# Design review: a minibinder against a Rieske domain protein

The starting design was a helical, 92-residue minibinder against a Rieske 2Fe-2S domain-containing protein from an Anaerolineales bacterium.

Target sequence: MTMWLPAGLTPTQLNADAPTPIDLGGQSLLLLLADDEPMAISRTCPHAAADLTTGDLYRRRITCPKHGYKFDLESGRCLYPADENYRLRRYAVELRAGLIWIQLPDGA

Starting binder sequence: SRRADLEESEKELRRIAKKAKAGKPLTLEESATFYAAYMEMPELQEIPVLRKTFKELMRKNKDPAFLAYKKAFEKNERAADRRNGPGARDRR

Backbone model:
């Protein structure tokens, strides 16, 4: 089961150059803008659980600051290193009444 | 537009308020929706039935999930304020 929760943020409060860390629904997340589209990902890198908050954002990609793993924000696929099967965890995002809403696992 | 967003939020919050007045339990999603819209839109705070519902929600809803949501909401708002500064909010 999943649920939608408002993050308490608007798209204009997001930084185009850097992720915004948030906690929502028991998850540590990053909100970010990819070509002006709000997106939500796990704050932890799937490779070694490094904190992605300071990861470099470039052309719908994020680079983990610890080991340099690169992920496609659209698919979650690992783009570098080649032949890795790590997947960036992504969460669905909607705008409702001008607010960012995120689809999260329903723990109850 | 701001006006359309406000109208959409008011309609939803009135629906939730009606459910609460009927004594029906609110889901986490409904409680969070009410809280977030009410806190983000000062115009909604001027509506008496919504103000009453908000006061009762704050007083009566002791669901740990909702309490954790409120704590996280405040933290997220504070983080956004520090990152963007006062001028960023005026950009519309």
């Amino acid at each position: 089961m999943t649920m939608w929760l408002p993050a308490g943020l608007t798209p204009t409060q997001l930084n185009a150059d850097a992720p915004t860390p948030i906690d929502l629904g028991g998850q540590s997340l990053l909100l970010l803008l990819a070509d002006d589209e709000p997106m939500a990902i796990s704050r932890t890198c799937p490779h070694a659980a490094a904190d992605l908050t300071t990861g470099d954002l470039y052309r719908r990609r994020i680079t983990c600051p610890k080991h340099g793993y690169k992920f496609d924000l659209e698919s979650g696929r690992c783009l570098y290193p080649a032949d890795e099967n790590y997947r960036l965890r992504r969460y669905a995002v909607e705008l409702r009444a001008g607010l960012i809403w995120i689809q999260l696992p329903d723990g109850a | 537009s701001r006006r359309a967003d406000l109208e959409e939020s008011e309609k939803e919050l009135r629906r939730i308020a009606k459910k609460a007045k009927a004594g029906k339990p609110l889901t986490l999603e409904e409680s969070a929706t009410f809280y977030a819209a009410y806190m983000e839109m000062p115009e909604l705070q001027e509506i008496p039935v919504l103000r009453k519902t908000f006061k009762e929600l704050m007083r009566k809803n002791k669901d740990p999930a909702f309490l954790a949501y409120k704590k996280a909401f405040e933290k997220n708002e504070r983080a956004a304020d520090r990152r963007n500064g006062p001028g960023a909010r005026d950009r519309r």

All structures, and all judgments of whether a swap helped, hurt or preserved binding, were computed rather than measured.

On binder helix 1, D5 and E8 rested against target loop residue A97. Helix 2 covered a largely nonpolar strand surface that included target P6, L99 and W101, while binder E29 formed a salt bridge with target R96. Helix 5 ran along target P6 to G8 and I22 to L24, with binder Y69 and N76 hydrogen bonding to the target backbone.

Each trial modified the parent, meaning the best design up to that point. Swaps always refer to binder residues.

## 1. D5E

With D5E, the binder ended up binding worse in the prediction. D5 in helix 1 had touched target A97. Glutamate kept the charge and added reach, but the variant could not be placed reliably, so contacts offered no explanation.

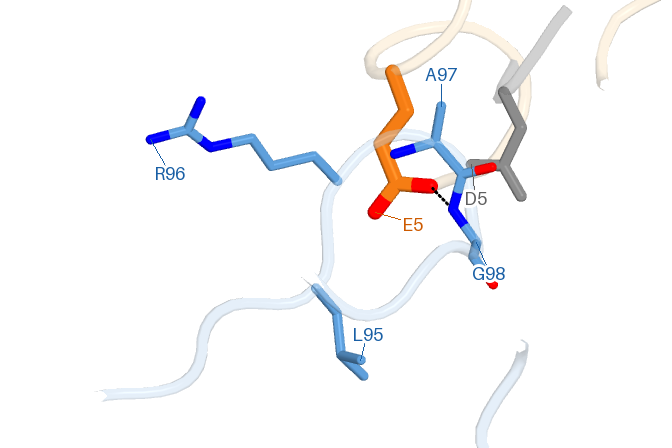
D5E near target L95, R96, A97 and G98, with the old side chain gray, the new one orange and target residues blue. Each close-up shows one of several predicted models, with close polar atoms joined by dashes; the discussion ignores those that don't recur across predictions.

## 2. K75M

The K75M mutant looked like a step backward in predicted binding. K75 in helix 5 had formed a salt bridge with target D23, which neutral methionine cannot do. Losing that pairing was the likely cost, although no dependable pose emerged.

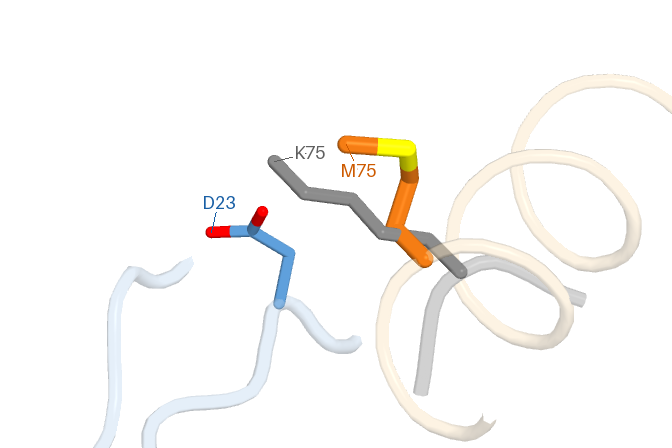
K75M beside target D23.

## 3. L28F+R83G

With L28F+R83G, the complex was expected to form less readily. L28 in helix 2 had lain against target M3 and L5, while R83 in helix 5 grazed the area around target P19. The new pose was uncertain. Either aromatic bulk or a helix loosened by glycine could have been responsible.

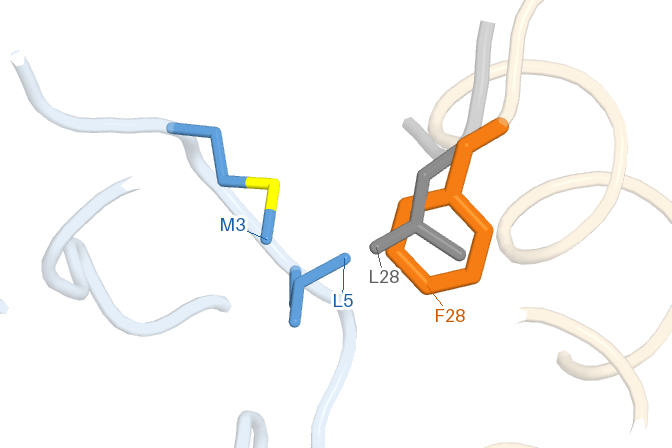
L28F beside target M3 and L5.

## 4. E77Q

E77Q appeared to leave predicted affinity much higher. E77 in helix 5 had only brushed target G8, whereas glutamine hydrogen bonded to that residue's backbone. An amide can donate a hydrogen bond and is easier to bury than a carboxylate, which probably suited this loop. Binder M41 also gained contact with target A97, and binder R83 with target A18 and the P19 backbone. This variant became the parent.

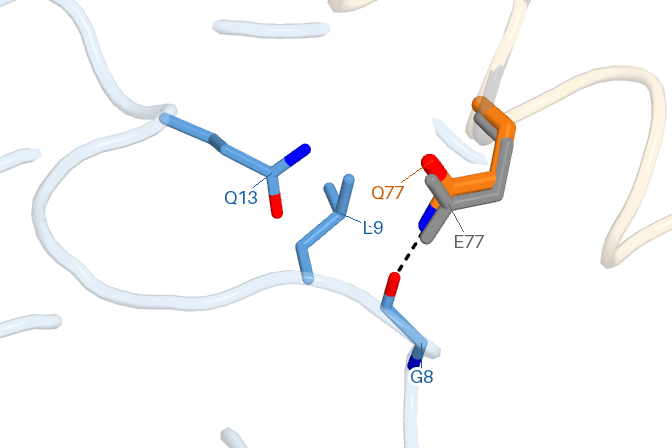
E77Q with target G8, L9 and Q13.

## 5. D5T+T33I

As for D5T+T33I, modelled binding ended up far worse. Binder position 5 still touched target A97, and position 33 in helix 2 still met target W101. Farther away, binder R83 lost its hold on target A18 and P19. Neither swap could be blamed individually.

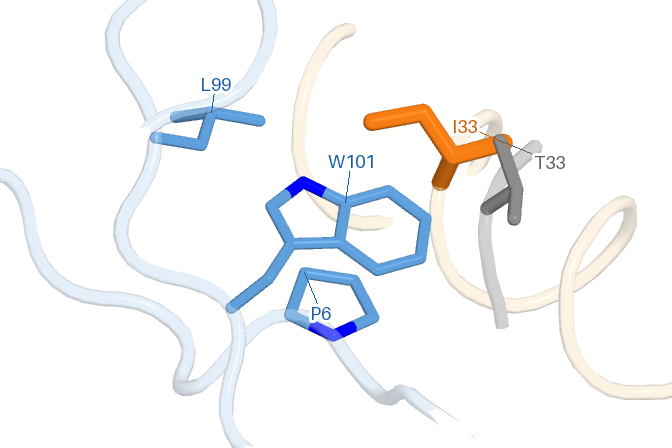
T33I among target P6, L99 and W101.

## 6. D5E

On the E77Q parent, D5E again looked like a step backward in the calculations. Glutamate kept the contact with target A97, but binder A32 left target P6 and binder A72 left target D23. The hydrogen bond from binder N76 moved from the backbone of target D23 to that of A7. The longer side chain may have disturbed how the other helices sat.

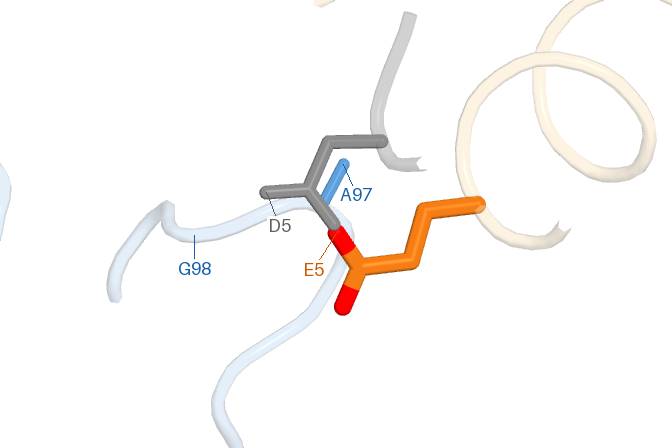
D5E beside target A97 and G98.

## 7. S9H+N76Y

After S9H+N76Y, the complex was predicted to form far less readily. S9 in helix 1 had only skimmed target A97, while N76 in helix 5 had sat against target I22 and bonded to the D23 backbone. Tyrosine may have been too large there, but no trustworthy pose emerged and the swaps were not separated.

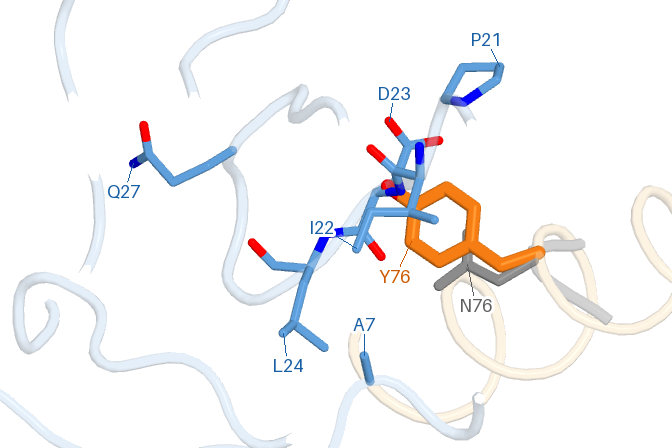
N76Y, with the variant laid onto the earlier design's pose, near target A7, I22, D23 and L24.

## 8. N76F

N76F seemed to leave computed affinity much lower. Phenylalanine could not replace asparagine's hydrogen bond to the target D23 backbone, and the binder found no convincing placement. Together with trial 7, this suggested a site suited to a compact polar group.

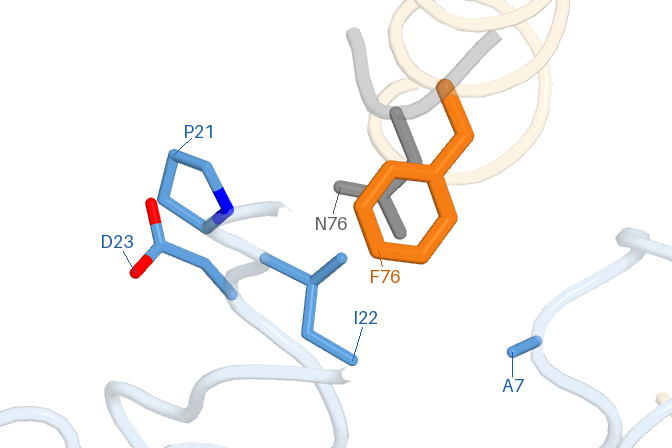
N76F with target A7, P21, I22 and D23.

## 9. Q77D

With Q77D, the binder ended up with far worse predicted binding. Aspartate lost glutamine's bond to the target G8 backbone and found no lasting partner. The pose shifted, and binder M41, N76 and R83 also lost contacts. A shorter, charged side chain probably could not stand in for the amide.

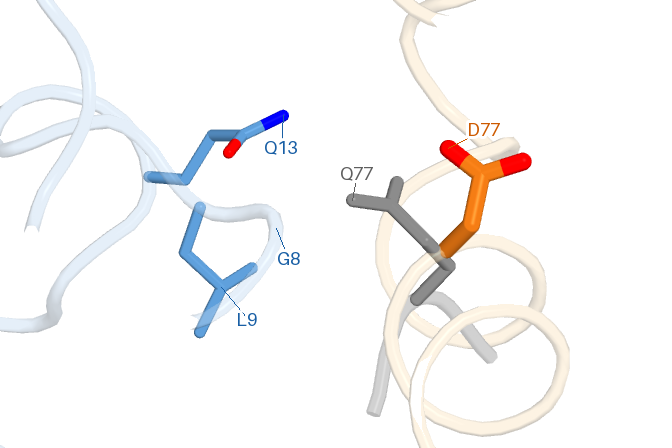
Q77D near target G8, L9 and Q13.

## 10. N76S

The N76S mutant looked like a setback for modelled binding. Serine touched target L9 instead of I22 and the D23 backbone, and binder R83 let go of target A18 and P19. It cost less than phenylalanine had, but polarity apparently needed asparagine's reach as well.

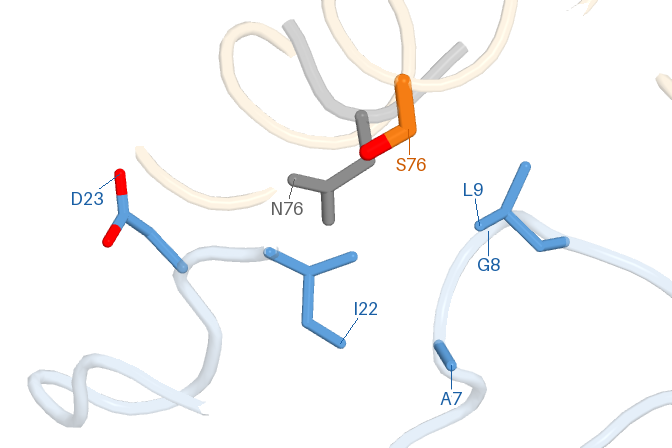
N76S with target L9, I22 and D23.

## 11. D5V+E40I

With D5V+E40I, the complex was expected to form less readily. Valine kept the contact with target A97 and added G98, while position 40 in helix 2 stayed against target L99. Binder R83 lost target A18. This trial alone could not apportion the loss.

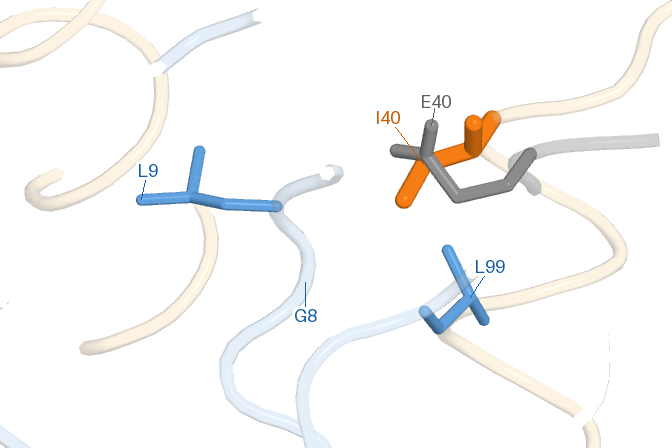
E40I near target G8, L9 and L99.

## 12. E40I

E40I alone appeared to leave predicted affinity higher. Like glutamate, isoleucine lay against target L99, but a nonpolar side chain presumably matched that leucine better. The backbone of binder R83 also gained a hydrogen bond to target N15. E40I was carried forward, and the comparison pointed to D5V as the liability in trial 11.

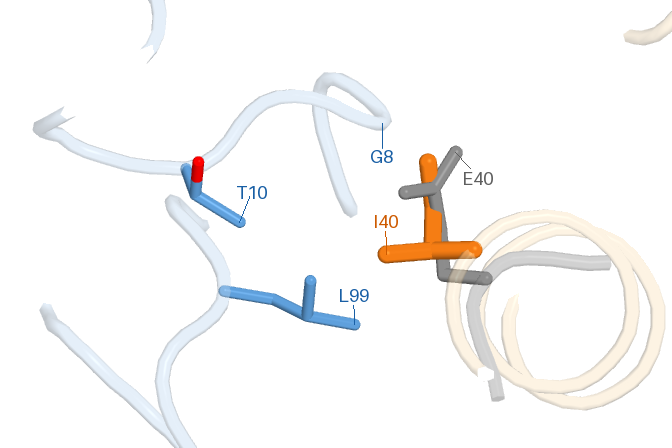
E40I with target G8, T10 and L99.

## 13. D5L+A72S

As for D5L+A72S, computed binding ended up far worse. Binder position 5 moved from target A97 to G98, and position 72 in helix 5 nearly lost target D23. Nonpolar contacts with target P6, L9 and L99 also disappeared. That may have outweighed a new bond from binder S9 to the target A97 backbone, though neither swap was isolated.

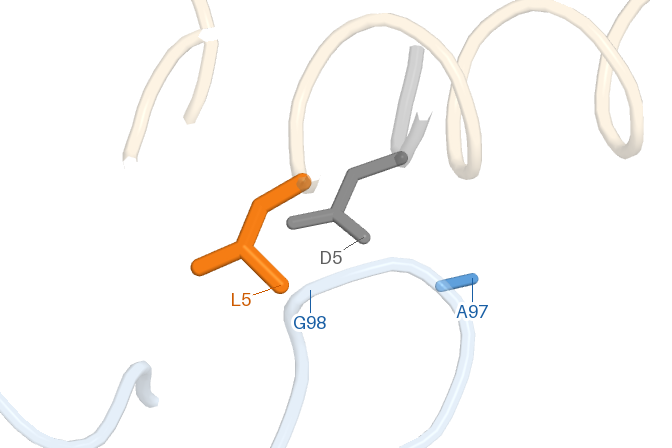
D5L beside target A97 and G98.

## 14. M41I

The M41I mutant looked like a step backward in the prediction. M41, in a binder loop, had lightly touched target A97 and L99, and isoleucine made no persistent contact. So small a change did little to explain the result.

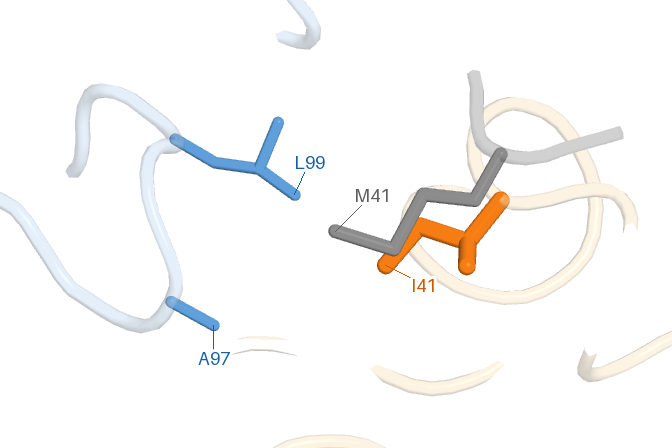
M41I near target A97 and L99.

## 15. D5E+A32L

After D5E+A32L, the complex was predicted to form more readily. The pose shifted, and binder E5 left target A97 for T10, P11 and T12, hydrogen bonding to the threonines. L32 in helix 2 kept alanine's contact with target P6. Binder S9 and E12 now engaged target A97, while binder L28, T33 and A72 lost target M3, W101 and D23, respectively.

D5E alone had hurt earlier parents, so its new bonds may have depended on A32L or E40I. A32L was never tried alone, and both swaps were carried forward together.

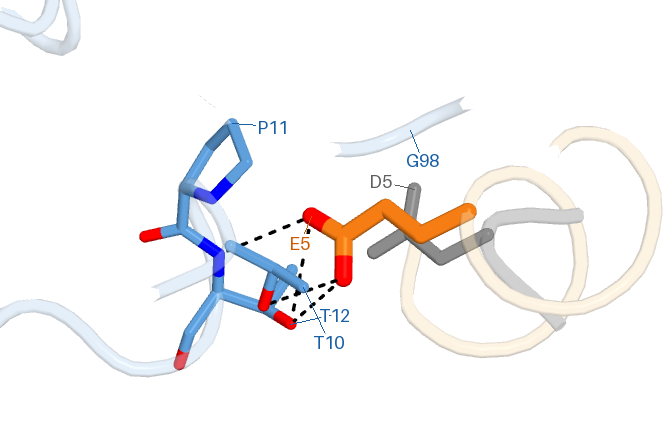
D5E, with the old binder laid onto the new pose, near target T10, P11, T12 and G98.

## 16. A36V

A36V seemed to leave predicted affinity about where it was. In helix 2, valine kept alanine's contact with target P6 and added G8 and L99. However, binder I40 lost target L99 and binder N76 stopped resting against target D23. The changes plausibly cancelled, and the parent stayed.

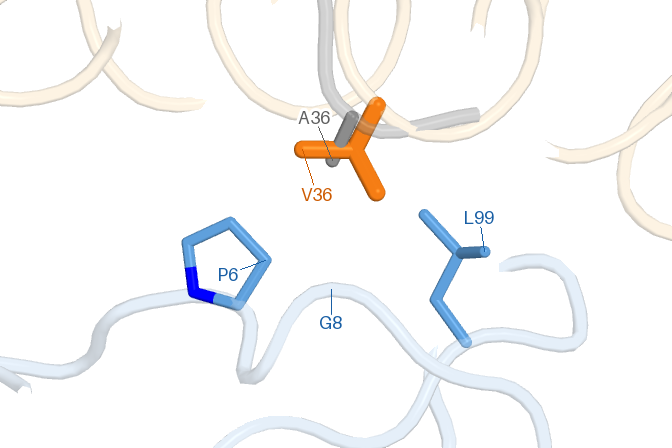
A36V among target P6, G8 and L99.

## 17. Q77E

With Q77E, the binder ended up binding about as well as before in the model. Neither side chain held a steady target contact. Glutamine's earlier advantage had apparently depended on a pose in which it reached target G8. The parent kept Q77.

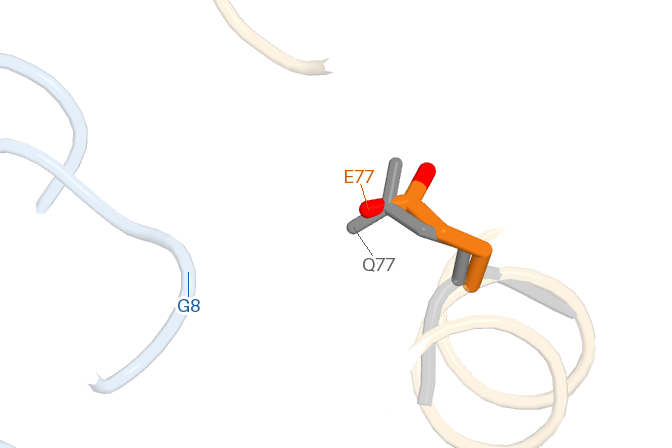
Q77E near target G8.

## 18. A36E+R83M

The A36E+R83M mutant looked like a step backward in predicted binding. Glutamate kept target P6, added G8 and L99, and bonded to the target backbone at A7 and G8. Meanwhile, binder I40 lost target L99, and methionine gave up arginine's contact with target P21. Burying a charge or removing the arginine could each have outweighed the new bonds.

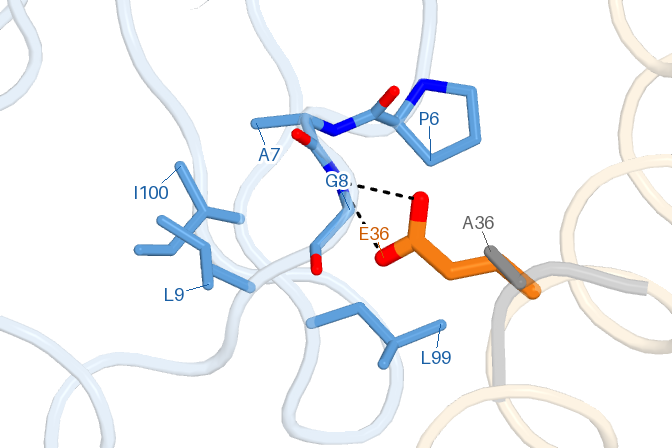
A36E with target P6, A7, G8 and L99.

## The final design and what the target wants

The best design came from trial 15 and carried D5E+A32L+E40I+E77Q. Its predicted binding was far better than the start's, and its interface was modelled with confidence.

Final binder sequence: SRRAELEESEKELRRIAKKAKAGKPLTLEESLTFYAAYMIMPELQEIPVLRKTFKELMRKNKDPAFLAYKKAFEKNQRAADRRNGPGARDRR

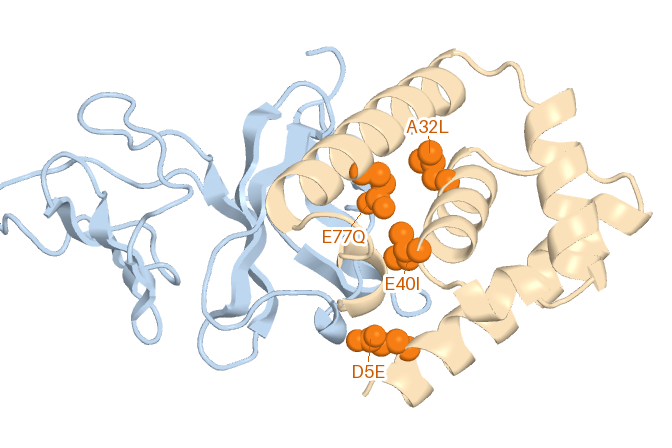
The whole final complex, with the target pale blue, the binder pale orange and side chains that differ from the start as orange spheres.

The predictions favored nonpolar helix 2 side chains over target P6 and L99: isoleucine at binder position 40, alanine or valine at 36, and leucine at 32 paired with glutamate at 5 reaching target T10 and T12. On helix 5, they favored lysine at 75 for the charge of target D23 and asparagine at 76 for its backbone. Glutamine at 77 was preferred while the pose let it reach target G8. Binder E29, Y69 and F73 sat in both the starting and final interfaces but were never varied.

The predictions disfavored aromatics or serine at binder position 76, methionine at 75, aspartate at 77 and isoleucine at 41. Every variant at position 5 other than D5E+A32L also fared worse. Added contacts did not by themselves improve predicted binding, particularly when binder I40 lost its place against target L99.